Substitutions in a minibinder against enoyl-CoA hydratase

The target is enoyl-CoA hydratase from Pezizomycotina.

Target sequence: MGLQPPAVDDVLVTFPTPQIMLVTINRAAAMNAITRPMHTQLDILWRWYDAQPSLRCALLTGTGRAFCAGADLKEWDDKNTKGIKSSGDDRDRGWKGSGFGGLSNRRSKKPIVGAVNGLCLGGGMEIALNLDMIIASEGAKFGLPEVKIGVVAIAGALPRLIRTVGRQRASEMALLGRMYTAKEMEAWGVVNKIVPAKEVLKEALKWAAEVSGNSPDSVIVTMAGLLGGWDGEDPVSSTNRVDEGIYRQLDGGENQKEGVKSFVEKRKPVYRDSKL

Starting binder: MSRYERVMEMLDNLLDKVEENPLDEEEIEEVIEEIQEIIELIDEMEDEESEEYIRILKNRLYVVIVLLIDQRQSN

Predicted structure:
Amino acid sequence: MGLQPPAVDDVLVTFPTPQIMLVTINRAAAMNAITRPMHTQLDILWRWYDAQPSLRCALLTGTGRAFCAGADLKEWDDKNTKGIKSSGDDRDRGWKGSGFGGLSNRRSKKPIVGAVNGLCLGGGMEIALNLDMIIASEGAKFGLPEVKIGVVAIAGALPRLIRTVGRQRASEMALLGRMYTAKEMEAWGVVNKIVPAKEVLKEALKWAAEVSGNSPDSVIVTMAGLLGGWDGEDPVSSTNRVDEGIYRQLDGGENQKEGVKSFVEKRKPVYRDSKL
Amino acid sequence: MSRYERVMEMLDNLLDKVEENPLDEEEIEEVIEEIQEIIELIDEMEDEESEEYIRILKNRLYVVIVLLIDQRQSN
Repeated sequence: MGLQPPAVDDVLVTFPTPQIMLVTINRAAAMNAITRPMHTQLDILWRWYDAQPSLRCALLTGTGRAFCAGADLKEWDDKNTKGIKSSGDDRDRGWKGSGFGGLSNRRSKKPIVGAVNGLCLGGGMEIALNLDMIIASEGAKFGLPEVKIGVVAIAGALPRLIRTVGRQRASEMALLGRMYTAKEMEAWGVVNKIVPAKEVLKEALKWAAEVSGNSPDSVIVTMAGLLGGWDGEDPVSSTNRVDEGIYRQLDGGENQKEGVKSFVEKRKPVYRDSKL
Repeated sequence: MSRYERVMEMLDNLLDKVEENPLDEEEIEEVIEEIQEIIELIDEMEDEESEEYIRILKNRLYVVIVLLIDQRQSN
């Protein structure tokens, strides 16, 4: 393995296969809360991931009892109560463009599957609502409890929540600040599949392997199409933009030829790394 | 065992209580009393322990508090 990912504080980056990157938040003692430096470092990591032609799918999980319990509350508390300032902007939260953990506002080129092992709260929920698919532990709990502590989920979750579950369910979660089980989240369409706690990473890896067995060109173009809809673009205009743009780079290419040829020859396809 | 390790153990026990079982009013009041004790212990430690240890304890404490509020409002 010749991949050298950017370093991230308290995050393990491993490669279960040459095509799959596993990102593990490893700050279990702090409930996998994300610090200001970690946001920037994770943003760099996800940009690096998108730039690696050999990587086809990523997984995100936590250690211990949480997937991610949100922002490092001590850092926020010190800034607001002690008057400690890094700039003249009270909104200096350590994350910008791509959002919380570099993910909550990310416009992804390649997919990320969430293996939600436990508590998924606040900024962790904001991350989850912008992942492409979610496998959850039976014991995982989800929520946006920000209103209960006088703040707001402001890293991208609110518009994505309403798109995912509809207005009334989104209002219930966000305005009441309630916690929800994995079973409720599956019923609401946030979670794709629930498994026993010991099997979360194994099942998520199975799904990532399935994605990685498909043409990486097709996956990237499909992602662009899905994200157009996710961003609220007009469906006809969004479809035409993808067809007239990135799809042209796939059409007639070697992976498209391999896909058809391998099917006709009744063999497994061998796709080349994407040039997209 | 260090004070840090003792407070961590107290926080883990509270997390177990509030995550695994619905709590009645008496149990909620007992948890509130333990939270108050933990707050006092953390305050005593704040000038003596590393900021990273205090940060870790406070992050866990805030999770306990959020989960407890959810339990109380659901009753």

All structures and effects here are computed rather than measured, with each effect resting on how a structure prediction rates the interface.

Problem: The starting design is the first reference. Its Asp70, in helix 3, lies against the target's Met179 and hydrogen-bonds to that residue's backbone. What does D70Y do?

Solution: It is predicted to impair binding. Tyr70 spreads over target Lys148, Gly177, Arg178 and Met179, bonding instead to the backbone of Gly177 and Arg178. The wider contact may not repay the lost bond to Met179.

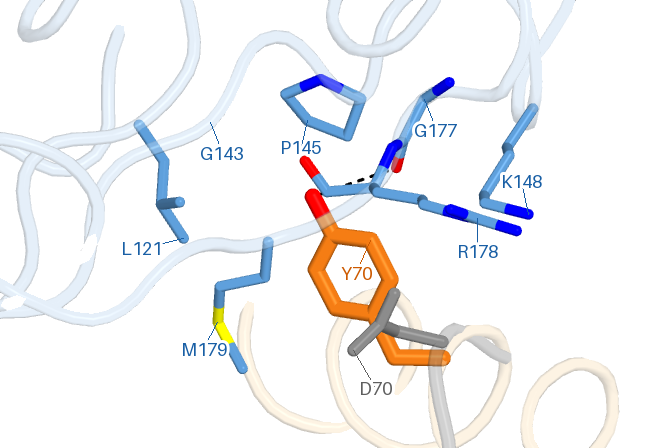
D70Y, with the old side chain gray, the new one orange, and target residues including Lys148, Arg178 and Met179 blue. Throughout, dashed lines are the polar contacts of just the one model drawn; the text follows the consensus of the predictions, so the two can differ.

Problem: Binder Asp12 forms a salt bridge with target Arg65, Ile54 has no steady contact, and Ile56 rests on target Ala29 and Ala30. How does D12Y+I54Y+I56L fare?

Solution: Predicted affinity is far lower. The binder cannot be placed reliably, so contacts cannot explain the drop.

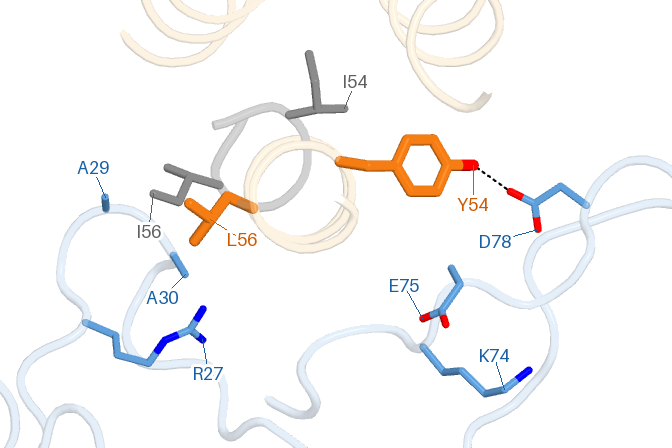
I56L and I54Y near target Ala29, Ala30 and Lys74.

Problem: Binder Leu15 touches target Met31 and Arg65, while Leu67 touches target Leu119 and Met179. What follows from L15M+L67T?

Solution: The variant is expected to be a weaker binder. Met15 keeps only Arg65, Thr67 just grazes Met179, and binder Arg55 and Asn59 each lose a contact with target Asp72. Small, polar threonine probably covers the hydrophobic patch poorly, though Met15 may share the blame.

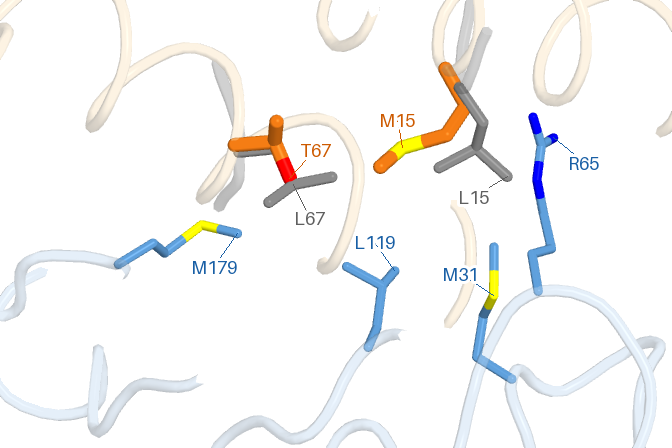
L15M and L67T with target Met31, Arg65, Leu119 and Met179.

Problem: Binder Arg55 forms a salt bridge with target Asp72, lies against Lys74 and sits near Arg27. What is the effect of R55N?

Solution: It is predicted to improve binding, and the variant becomes the reference. Asn55 hydrogen-bonds to Asp72 and the Lys74 backbone. A neutral amide plausibly suits this spot because it engages the acid without bringing positive charge near Arg27 and Lys74. Elsewhere, binder Glu19 gains a backbone hydrogen bond with target Lys141, and Glu52 loses its salt bridge to Arg27.

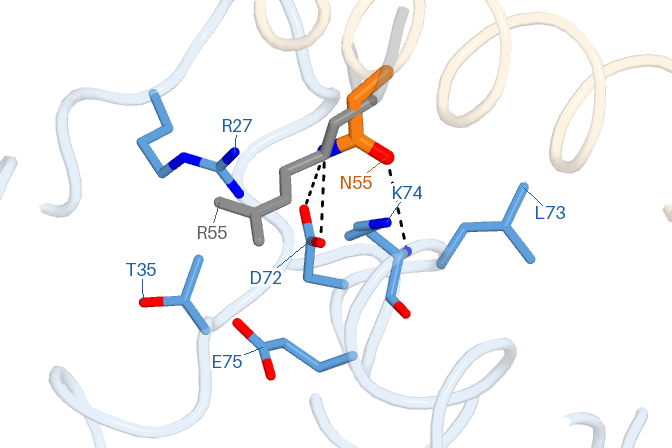
R55N among target Arg27, Asp72 and Lys74.

Problem: Binder Asp12 and Glu19 both pair with target Arg65, Glu19 also meets Leu119 and Lys141, and Asn55 bonds to target Asp72 and Lys74. How does D12N+E19N+N55M compare?

Solution: It comes out behind in the prediction. Asn12 hardly reaches Arg65, Asn19 bonds to Lys141, and Met55 leans on target Leu73 and Lys74 without hydrogen bonds. The cost could lie in the missing salt bridges, the bonds lost at position 55, or both.

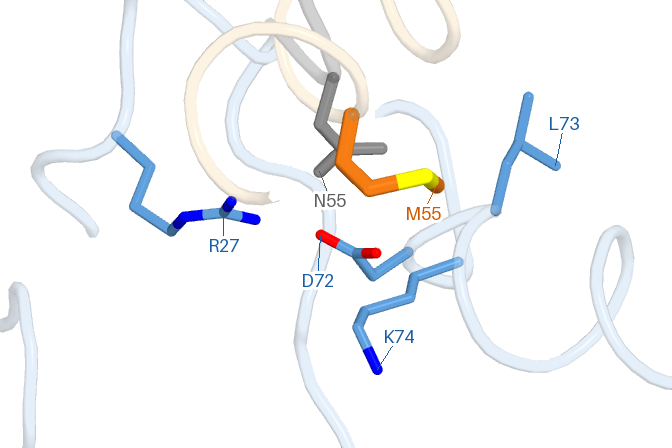
N55M beside target Asp72, Leu73 and Lys74.

Problem: Binder Leu15 contacts target Met31 and Arg65, and Asp70 bonds to the target's Met179 backbone. What happens with L15Q+D70W?

Solution: The pair is expected to hurt greatly. Gln15 touches only Arg65, and Trp70 lies on target Arg178 and Met179 without the backbone bond. Binder Glu19 and Arg60 also lose contacts. As with tyrosine, a large ring seems a poor exchange for Asp70, though its effect is not isolated here.

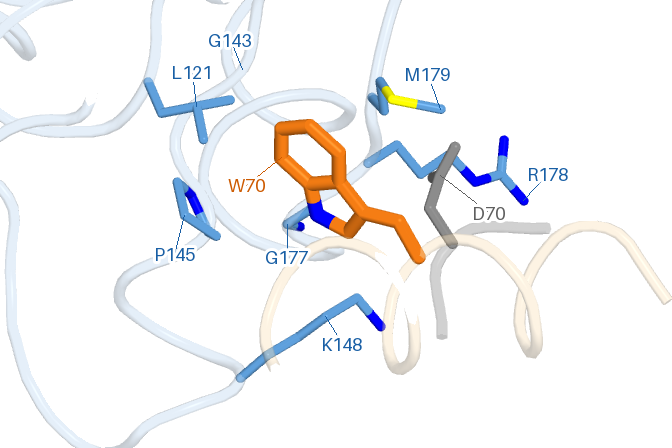
D70W near target Lys148, Arg178 and Met179.

Problem: Binder Asn59 touches target Ala30 and hydrogen-bonds to Asp72 and the Leu73 backbone, while Ile69 rests on target Lys148. What about N59W+I69Q?

Solution: This variant is expected to be a much weaker binder. Trp59 contacts target Ala33, Ala69, Gly70, Ala71 and Leu73, while Gln69 only brushes Lys148. The hydrogen bonds of position 59 disappear, as does the one from binder Asn55 to Asp72, suggesting that the bulky ring disrupts a polar network.

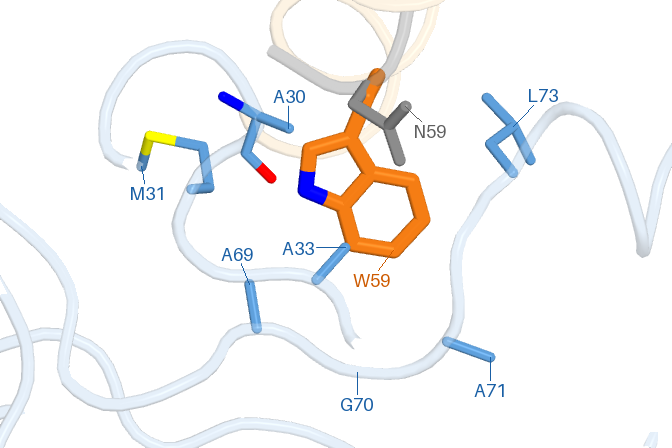
N59W with target Ala33, Ala69, Gly70, Ala71 and Leu73.

Problem: Binder Leu15, in helix 1, sits against target Met31 and Arg65. What does L15F do alone?

Solution: Predicted affinity is lower. Phe15 keeps both partners and adds target Leu119, which binder Glu19 stops touching, while binder Asp70 and Gln73 gain contacts with target Lys148. These changes do not readily explain the result, though the ring may crowd its neighbours.

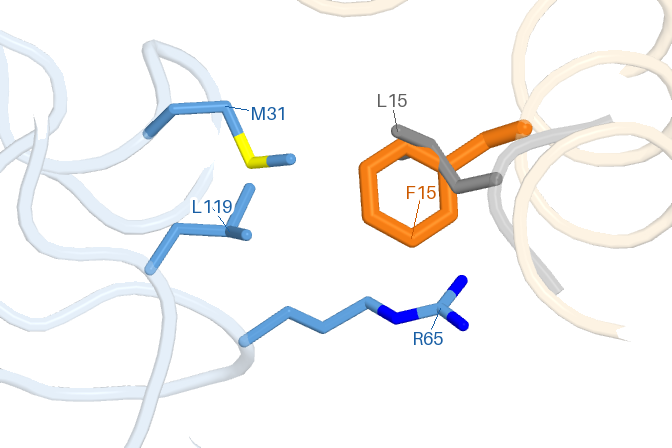
L15F beside target Met31, Arg65 and Leu119.

Problem: Binder Glu19 meets target Arg65, Leu119 and Lys141, Leu67 meets target Leu119 and Met179, and Ile69 meets target Lys148. Where does E19L+L67F+I69M land?

Solution: It comes out ahead in the prediction and becomes the reference. Leu19 gives up the salt bridge but stays on Leu119, Met69 stays on Lys148, and Phe67 spans target Leu119, Leu121, Lys141 and Met179. Binder Val66 now reaches Met179 and Asp70 pairs with Lys148, while Leu15 leaves Met31. Fuller coverage of the hydrophobic patch is a likely reason, but no single substitution can be credited.

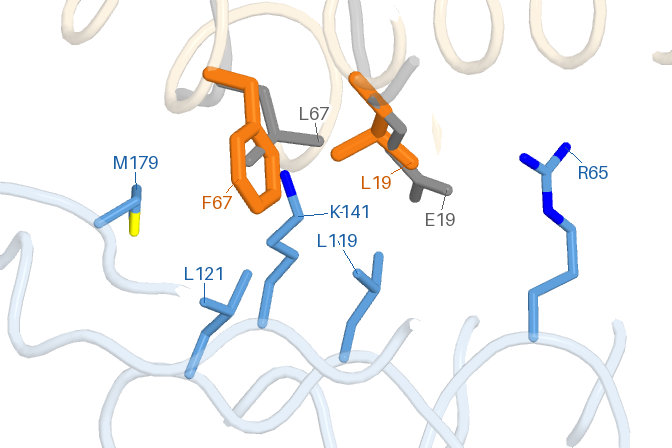
L67F and E19L with target Leu119, Leu121, Lys141 and Met179.

Problem: Binder Arg60 hydrogen-bonds to the backbone of target Ala28 and Ala29 and touches Ala29 and Met31, close to the like-charged Arg65. How does R60N fare?

Solution: The substitution is expected to hurt. Asn60 keeps the Ala29 bond and the Met31 contact but misses Ala28, and binder Asn59 loses its hold on target Ala30 and Asp72. Arginine's reach apparently outweighs any repulsion from Arg65.

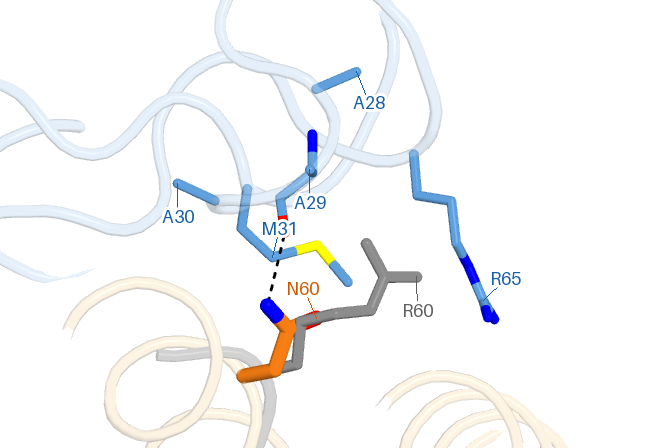
R60N near target Ala28, Ala29, Met31 and Arg65.

Problem: Binder Leu15 lies on target Arg65, Val66 on target Pro145 and Met179, and Met69 on target Lys148. What comes of L15K+V66A+M69Y?

Solution: The combination is predicted to impair binding severely. No dependable bound arrangement emerges, so repulsion between Lys15 and Arg65, or lost packing at position 66, remains conjecture.

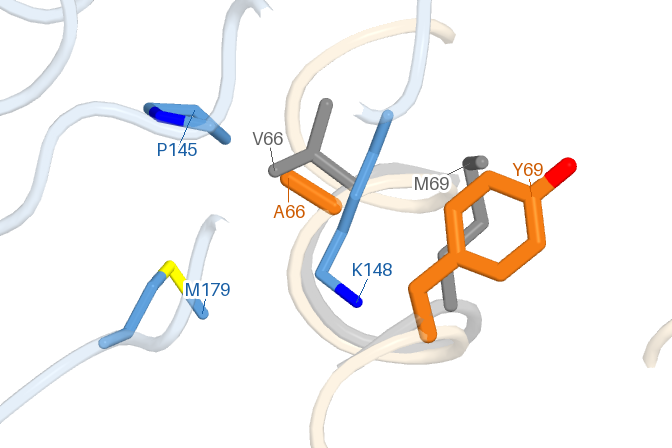
V66A and M69Y with target Pro145, Lys148 and Met179.

Problem: With binder Leu15 still on target Arg65 and Met69 on target Lys148, what does L15T+M69F do?

Solution: It falls far behind in the prediction. Both new residues keep those partners, but binder Asp12 loses its salt bridge to Arg65, and Arg60 its bond to target Ala28. Threonine, less suited to helices than leucine, may unsettle helix 1, although Phe69 could also contribute.

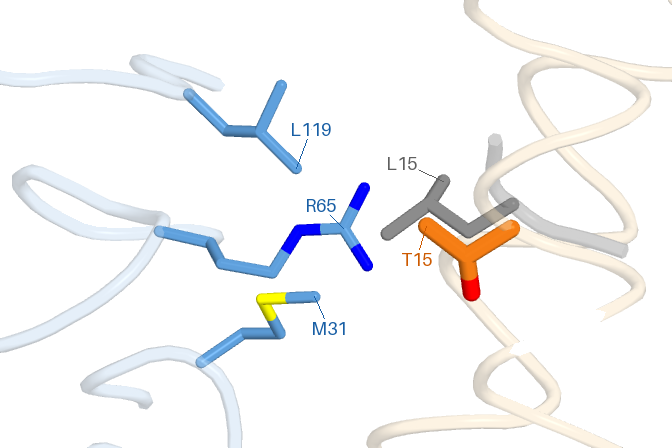
L15T beside target Met31, Arg65 and Leu119.

Problem: Binder Asp43, in helix 2, has no steady target contact, and Gln73 touches target Lys148. What is the effect of D43K+Q73D?

Solution: Predicted affinity is higher, making this the reference. Lys43 likewise has no steady contact, while Asp73 takes over the Lys148 salt bridge from binder Asp70. A better-placed charge pair is plausibly responsible, though the substitutions are not tested separately.

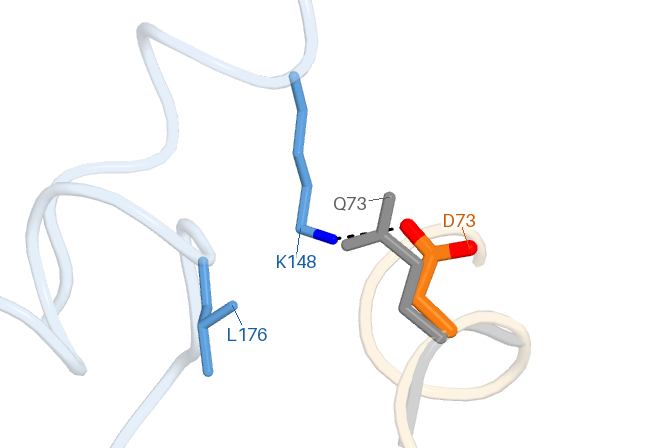
Q73D near target Lys148 and Leu176.

Problem: Binder Ile65 makes no lasting target contact, and Ser74 only grazes target Arg178. How does I65R+S74R compare?

Solution: The variant is expected to be a stronger binder and is kept. The binder's Arg65 finds no steady partner, but Arg74 lies along Arg178 despite their like charges and hydrogen-bonds to the target's Met179 backbone. This added anchor may explain the gain, which comes even as binder Asn59 loses its bond to target Asp72.

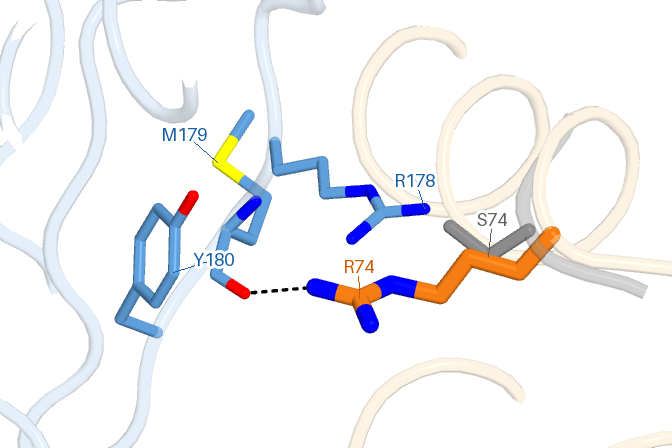
S74R with target Arg178, Met179 and Tyr180.

That variant is the best overall. It carries E19L+D43K+R55N+I65R+L67F+I69M+Q73D+S74R, and its predicted affinity is far higher than the starting design's, with a confidently modelled interface.

Final binder: MSRYERVMEMLDNLLDKVLENPLDEEEIEEVIEEIQEIIELIKEMEDEESEEYINILKNRLYVVRVFLMDQRDRN

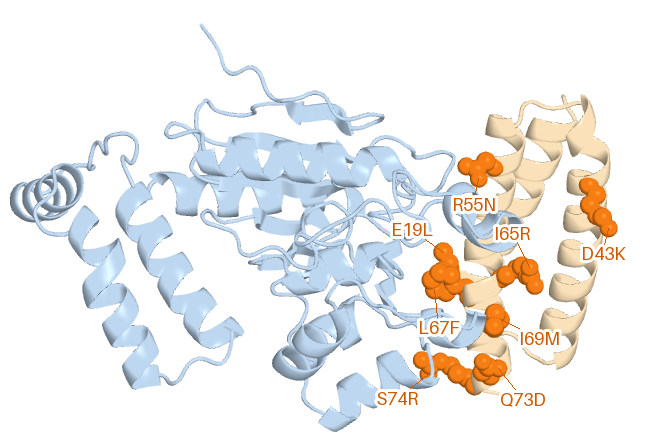
The final complex, with the target pale blue, the binder pale orange and side chains that differ from the start as orange spheres.

The predictions favor an interface carried by binder helix 3, with support from helix 1. Around target Leu119, Leu121, Pro145 and Met179, they favor hydrophobic side chains such as Leu19, Val66 and Phe67. Exposed target backbone suits hydrogen-bonding partners, namely binder Asn55, Asn59, Arg60, Asp70 and Arg74, and the neutral amide at 55 is the only gain traced to a single substitution. Acids appear to suit the target's basic residues, with Asp12 and Asp16 facing Arg65, and Asp73 facing Lys148 alongside Met69.

The predictions disfavor trading hydrogen bonds at binder positions 55, 59 or 70 for bulk, shortening Arg60 and, less certainly, shrinking positions 66 or 67. They also favor keeping Leu15, since every variant that replaces it falls behind, although only phenylalanine is tested alone.